# Antibody variants against a DUF3861 domain-containing protein

The target is a DUF3861 domain-containing protein: MSYRYRITIEKLGPLQSHRQEEESLQFCADNHDPLLEIVKAIRAKRLLDMDRSASLAIGLKLLGEIVLEKRKDPLFAPLVLPIRNFTQQLKSLEPVSNTTKP

The starting antibody Fv, numbered sequentially along each chain, is: VH: EVQLVESGGGLVQPGRSLRLSCTASGFTLSKYNMDWVRQAPGKGLEWVAEIGKNPRTIHTEYAESVKGRFTISRDDSKSIVYLQMNSLRTEDTALYYCTREARDYERRSSLGAMDVWGKGTTVTVSS VL: DIQMTQSPSSVSASVGDRVTITCRASQSVLRFVNWYQQKPGKAPKLLIYKASTLFSGVPSRFSGSGSGTDFTLTISSLQPEDFASYFCQQDLLTPDTFGGGTKVEME

In silico complex, binder last:
């Protein structure tokens, strides 16, 4: 079963920037995994802060979907195993309870 | 009508060479990844080789049992796929099928699944 | 290499029976399993790809399921034309390995 997502990137601006009318991008992505649940699972591992965990989860799943679609193309094929192996290692990490941090 | 027709099989002695040809019709060969699959008498299917559709980057893959001995190639202008088989062994005896990998039109990607098969050409390697 | 182990190697069945064939991968192939039908003296035909997607023109009595390492092909009500051999194949990683086949024959 595939899930459909709308992904929006809005530029919040650097320290100094002139405001520009074309500062957001939207696109749709299909993924075989429930991305929002995956974000929650990776955040619970506390490997990274909340925003970086979301970035890792979304980046990994979006890239991984394309790599699998293009697995017969020599540009993408070499990424099939490394991404699978990284994903398996990441999933194997135990969630961290909130009582362990000062 | 989409068709694949293999030719070039025959009886050869071990250590000799053969070249198989696969003529494609009814579709644009250059848009598809192509494979060779063989079937020994009374046995199952064995994947042999794959050649990618990208004209700028030659992409070929081989079963370990044929690496260094077999070479897959394509001539998209003639709509032909070849399998050059050198140093043939008795265990290479099989019916050899040419196959086409299915495509996902929208994503312009190969699915890996083989949606068109030829009738095959028989290769017999015997003393 | 990823081995694909198919079972049973043969099954005797009657028209109207539900037939289930299984395929096990030696390591995860995610959803990347295809199923083929081969009648004697003929080339294989694609039935299912991506574990569960029915190929165009294939009757709806055929269905596939599974992900990871365990996959099944089911024929919900066997027809006379379904007596054939069936093969699974993984296409996640080269070499694109086939299972050993299952012969479905008339009881």
């Amino acid at each position: 079963m595939s899930y459909r997502y709308r992904i929006t990137i809005e530029k919040l601006g650097p320290l100094q920037s002139h405001r520009q009318e074309e500062e957001s991008l939207q696109f749709c992505a299909d993924n075989h995994d429930p991305l929002l649940e995956i974000v929650k699972a990776i955040r619970a591992k506390r490997l990274l802060d909340m925003d970086r965990s979301a970035s890792l989860a979304i980046g990994l799943k979006l890239l991984g979907e394309i790599v699998l679609e293009k697995r017969k193309d020599p540009l993408f094929a070499p990424l099939v195993l490394p991404i699978r192996n990284f994903t398996q290692q990441l999933k194997s990490l135990e969630p961290v309870s909130n009582t362990t941090k000062p | 009508e989409v068709q694949l027709v293999e030719s070039g099989g025959g009886l050869v002695q071990p250590g000799r060479s053969l070249r198989l040809s696969c003529t494609a019709s009814g579709f644009t060969l250059s848009k598809y990844n192509m494979d060779w699959v063989r079937q020994a008498p009374g046995k199952g299917l064995e994947w042999v080789a794959e050649i990618g559709k990208n004209p700028r980057t030659i992409h070929t893959e081989y079963a370990e049992s044929v690496k260094g001995r077999f070479t897959i190639s394509r001539d998209d202008s003639k709509s032909i796929v070849y399998l050059q088989m050198n140093s043939l062994r008795t265990e290479d005896t099989a019916l050899y099928y040419c196959t086409r990998e299915a495509r996902d039109y929208e994503r312009r990607s190969s699915l890996g699944a083989m949606d068109v098969w030829g009738k095959g050409t028989t290769v017999t390697v015997s003393s | 290499d990823i081995q694909m182990t198919q079972s049973p190697s043969s099954v005797s069945a009657s028209v109207g029976d539900r037939v289930t064939i299984t395929c096990r991968a030696s390591q995860s192939v995610l959803r990347f399993v295809n199923w083929y039908q081969q009648k004697p003296g003929k080339a294989p035909k694609l039935l299912i790809y991506k574990a569960s997607t029915l190929f165009s023109g294939v009757p709806s009595r055929f269905s596939g399921s599974g992900s990871g390492t365990d996959f099944t092909l089911t024929i919900s009500s066997l027809q006379p034309e379904d007596f054939a051999s069936y093969f699974c194949q993984q296409d996640l990683l080269t070499p694109d390995t086939f299972g050993g086949g299952t012969k479905v024959e008339m009881e």

All structures and binding effects described here are predicted by computer rather than measured in a laboratory.

Round 1. Once L:L93→P is made, the binder is predicted to grip the target about as tightly as before. (H: and L: mark the binder's heavy and light chains; target residues have no prefix.) This CDR-L3 leucine rests against V80 and L81 on a target helix. Proline keeps only L81, while H:S109 gains packing against E69. The parent sequence, meaning the best design so far, stays unchanged.

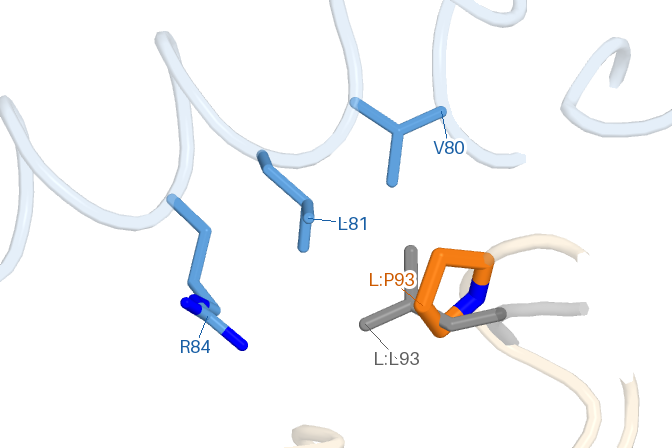
L:L93→P beside target V80, L81 and R84, with the old side chain gray, the new one orange and target residues blue. In every panel, a dashed line is a polar contact in that particular model; the text counts only contacts that most of the models share.

Round 2. Put simply, H:G112→S leaves the binder sticking much as before in the prediction. Glycine and serine at this CDR-H3 position both just graze the target loop at R71 and K72. Nearby, the H:E50 salt bridge to K72 and hydrogen bonds to E69 and K70 disappear, perhaps offset by new light-chain contacts with K72 and R84. Glycine stays.

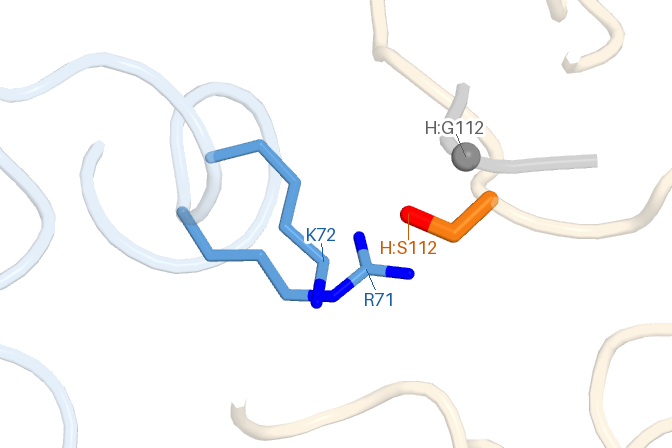
H:G112→S beside target R71 and K72.

Round 3. Think of H:E50→Q as a predicted upgrade to binding. The CDR-H2 glutamate forms a salt bridge with K72, whereas neutral glutamine hardly reaches it, and L:D91 gains a backbone hydrogen bond to that lysine. K72 already pairs with L:D96, so another acid may not repay the cost of shedding its water. The mutation enters the parent sequence.

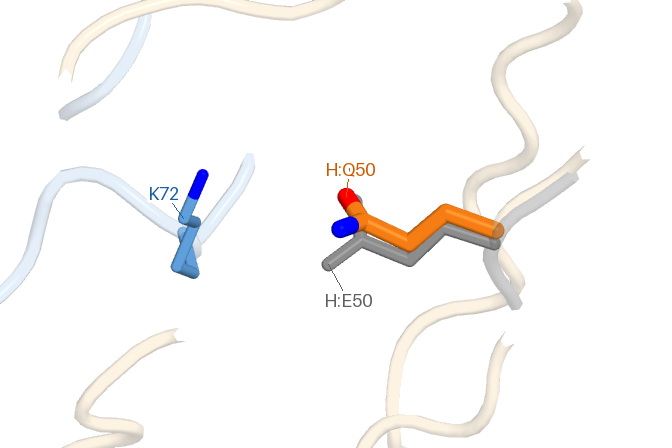
H:E50→Q beside target K72.

Round 4. Against this target, the L:F32→W + L:L92→W variant is predicted to be a far worse binder than the parent sequence. In the parent, L:F32 of CDR-L1 lies against L68 and R71, and L:L92 of CDR-L3 meets V80. The variant cannot be placed reliably on the target, so crowding by the larger rings is only a guess. Neither mutation is kept.

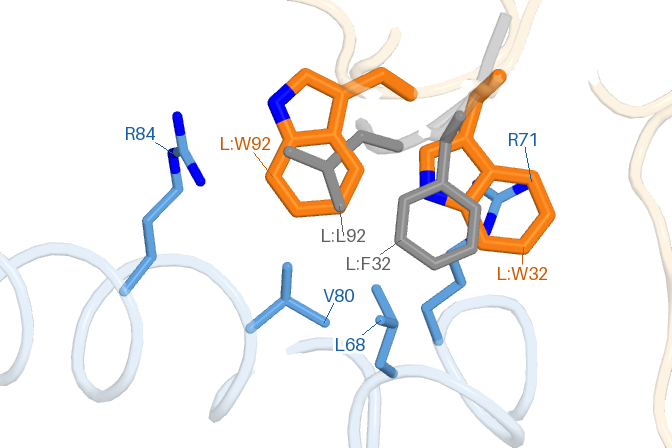
L:F32→W + L:L92→W among target L68, R71, V80 and R84.

Round 5. Summed up briefly, the prediction for H:G112→E + L:F32→R is far worse. A charged side chain replaces the glycine near R71 and K72, and the ring covering L68 and R71 becomes a positive group that might repel R71. No trustworthy bound structure emerges to test that idea, and either mutation could be responsible. Both are dropped.

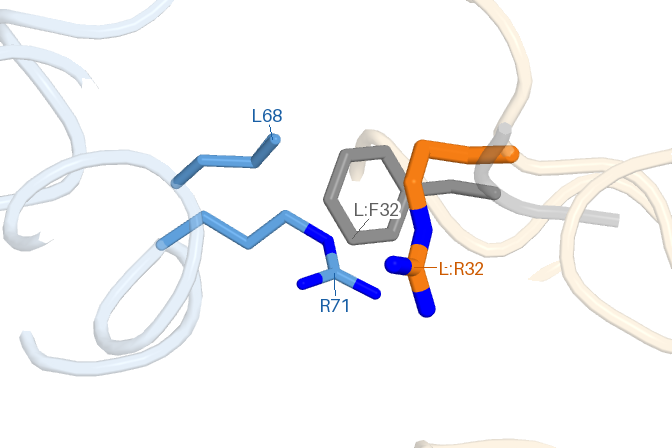
L:F32→R beside target L68 and R71.

Round 6. Next comes L:R31→Y + L:F32→E. Predicted affinity for the target: sharply worsened. The CDR-L1 arginine normally leans on target H32, but the variant's contacts are too uncertain to describe. Every pair that replaces L:F32 has fared badly, which suggests that its ring suits the L68 and R71 patch, although it is never changed alone. The parent sequence stands.

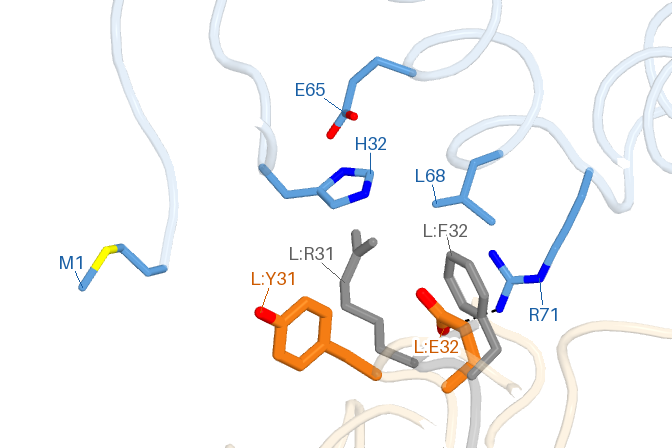
L:R31→Y + L:F32→E near target H32, E65, L68 and R71.

Round 7. With H:S110→M in place, the binder is expected to hold the target about as tightly as the parent sequence does. Serine and methionine both sit against K72 from CDR-H3, and no other contact changes. The longer, greasier side chain apparently finds nothing more to grip, and serine is retained.

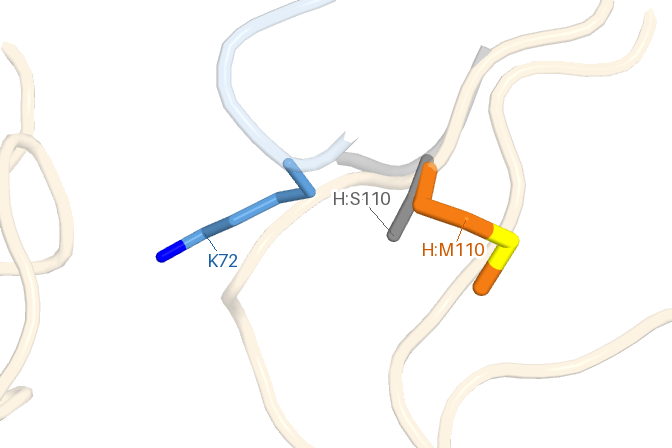
H:S110→M beside target K72.

Round 8. In plain terms, H:H59→L + L:L92→W makes the modelled binder stick far less tightly. The new CDR-H2 leucine keeps histidine's contact with P74 and adds L75, while tryptophan spreads beyond V80 to L68, R71 and R84. Hydrogen bonds form to the K72 backbone, but L:Q27 and L:S28 lose theirs to R84, and H:R107 loses its salt bridge to D30. The added bulk may displace useful polar contacts. The pair is discarded.

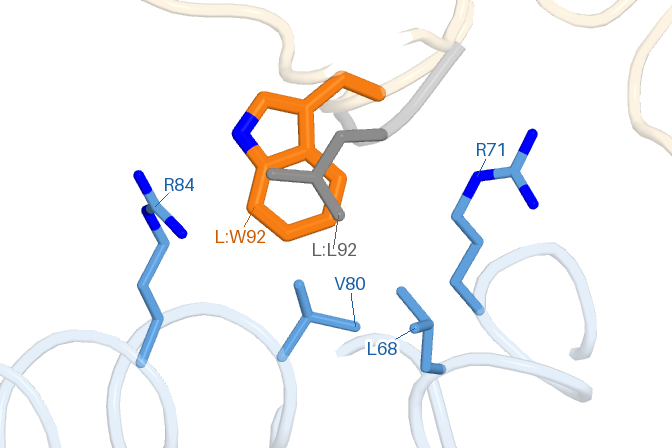
L:L92→W among target L68, R71, V80 and R84.

Round 9. Think of H:G112→W + L:D96→Q as a large downgrade to predicted binding. Tryptophan presses on R71 and K72, which glycine only grazes, and the CDR-L3 glutamine gives up aspartate's salt bridge to K72. CDR-H3 gains salt bridges to K72 and E65 but loses contacts with D30 and K70. Crowding, the missing charge or both could explain the result, and neither mutation is carried forward.

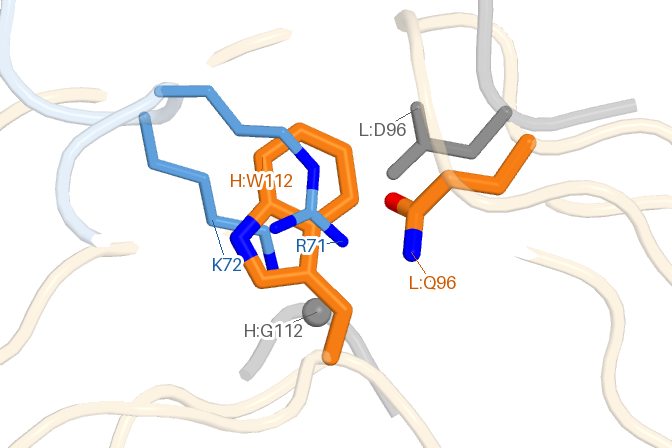
H:G112→W + L:D96→Q beside target R71 and K72.

Round 10. On its own, H:H59→L gives a binder predicted to be worse than the parent sequence. Both residues lie against P74, so the contacts do not explain the loss, though polar histidine may better suit this charged target loop. The drop is smaller than in round 8, implying that L:L92→W adds harm there. Histidine stays.

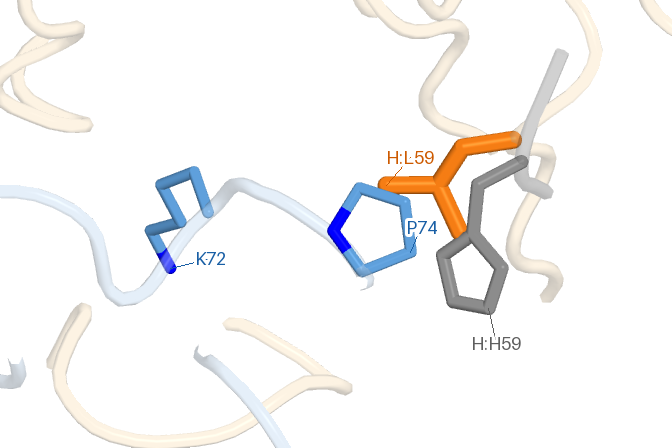
H:H59→L beside target K72 and P74.

Round 11. In a word, the computed verdict on L:R31→D + L:T94→S is worse. Aspartate scarcely reaches target H32, where arginine packs, and the CDR-L3 serine loses threonine's faint touch on K72. L:L92 also slips off V80. The shorter side chains may leave the light chain less well seated, but their effects cannot be separated. Both are set aside.

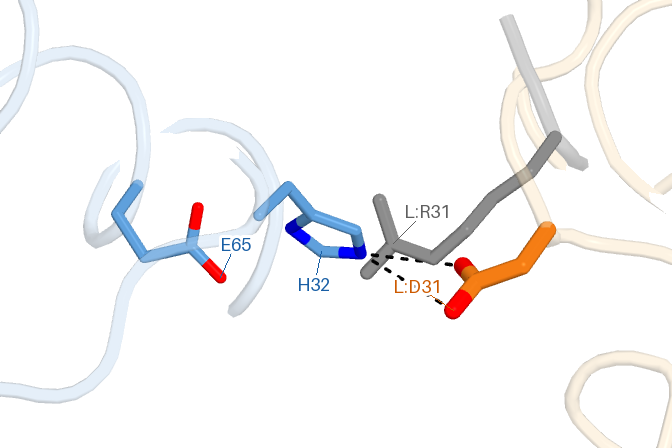
L:R31→D near target H32 and E65.

Round 12. Next comes L:R31→H + L:L92→Q. Predicted affinity: greatly reduced. Histidine lets go of target H32, and glutamine trades V80 for packing on L68 and a hydrogen bond to R84. Despite some gains elsewhere, L:F32 leaves L68, H:L111 loses its backbone hydrogen bond to R71, and H:R107 parts from D30. The new contacts seem a poor exchange for the old, and the parent sequence is unchanged.

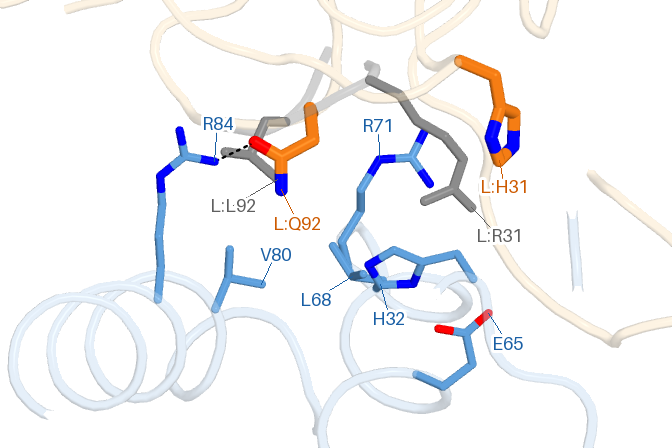
L:R31→H + L:L92→Q among target residues including H32, L68, V80 and R84.

Round 13. Once H:Y105→F + H:R108→Y is made, the binder is predicted to grip more tightly than the parent sequence does. Both positions lie in CDR-H3. Position 105 has no lasting target contact before or after, and position 108 keeps its backbone hydrogen bond to K70, while H:S109 stops packing on K70. These contacts do not explain the gain, though removing a positive charge near K70, R71 and K72 might help. Both mutations join the parent sequence.

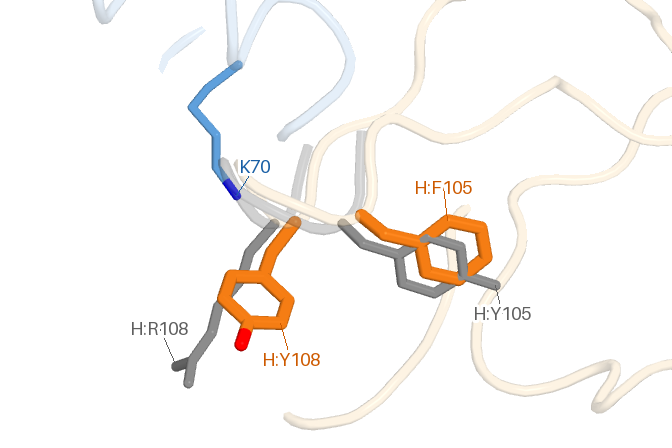
H:Y105→F + H:R108→Y with target K70.

Round 14. Put simply, H:N54→T + L:L93→V is predicted to make the binder stick more tightly. In CDR-H2, threonine settles against D73, where asparagine has no stable contact. Valine preserves leucine's hydrophobic contacts with V80 and L81. H:H59 also gains a hydrogen bond to the K72 backbone, and H:S109 returns to K70. A closer fit along this loop may be the reason, but neither mutation can be credited alone. Both are carried forward.

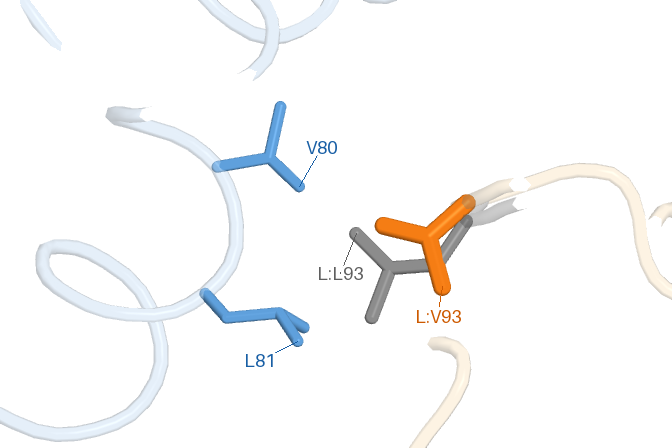
L:L93→V beside target V80 and L81.

Round 15. Think of H:E101→Y + L:D91→Q as a large downgrade to expected binding. Position 101 in CDR-H3 only brushes K72 either way. In CDR-L3, glutamine still hydrogen-bonds to R71 but loses aspartate's salt bridge to it and the backbone hydrogen bond to K72. H:L111 also loses its bond to R71, and H:S109 leaves K70. The broken charge pair is a plausible cause, though it is not tested alone. Neither mutation is kept.

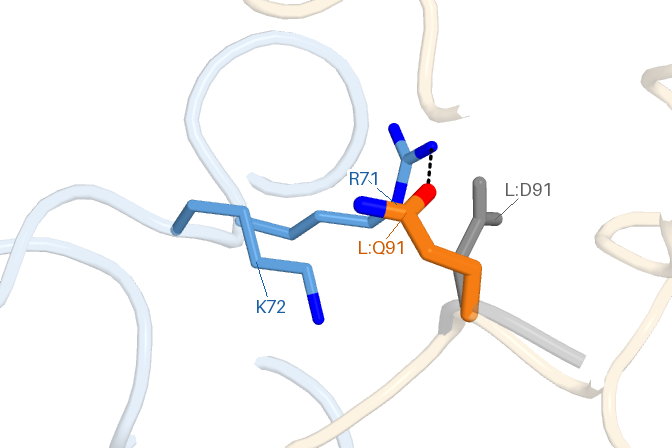
L:D91→Q beside target R71 and K72.

The best design is the one from round 14, which carries H:E50→Q + H:N54→T + H:Y105→F + H:R108→Y + L:L93→V and is predicted to bind far better than the start. Its sequence is: VH: EVQLVESGGGLVQPGRSLRLSCTASGFTLSKYNMDWVRQAPGKGLEWVAQIGKTPRTIHTEYAESVKGRFTISRDDSKSIVYLQMNSLRTEDTALYYCTREARDFERYSSLGAMDVWGKGTTVTVSS VL: DIQMTQSPSSVSASVGDRVTITCRASQSVLRFVNWYQQKPGKAPKLLIYKASTLFSGVPSRFSGSGSGTDFTLTISSLQPEDFASYFCQQDLVTPDTFGGGTKVEME

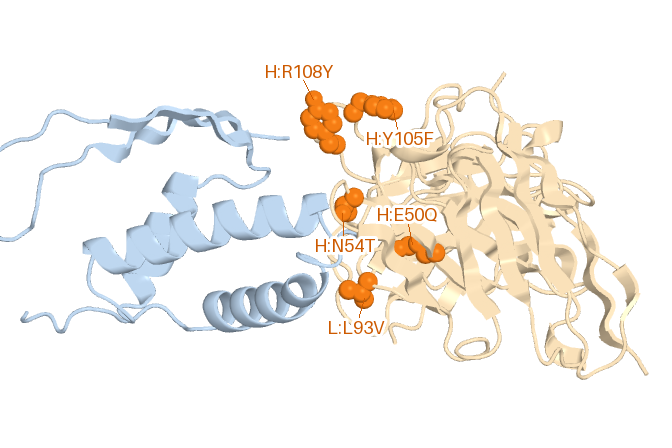
The whole final complex, with the target pale blue, the binder pale orange and side chains that differ from the start as orange spheres.

The predictions favor a binder that meets the target's stretch from E69 to P74 with well-placed charges and backbone hydrogen bonds. In the confidently modelled final interface, the acids L:D91 and L:D96 pair with R71 and K72, and the basic H:R107 pairs with D30 and E69. H:Y108, H:S109 and H:L111 supply hydrogen bonds along the same stretch. Neutral glutamine is preferred to another acid at H:50, and histidine to leucine at H:59 against P74. H:T54, H:F105, H:Y108 and L:V93 are supported only as members of pairs.

Beside that stretch, the predictions favor moderately sized hydrophobic side chains: L:L30 and L:F32 against L68, L:L92 against V80, and L:V93 against V80 and L81, with L:Q27 and L:S28 hydrogen-bonding to R84 nearby. They argue against tryptophan at L:92. On the weaker evidence of paired mutations, they also discourage replacing L:R31 or L:F32, making L:92 polar, neutralizing L:D91 or L:D96, and putting a large or charged residue at H:112.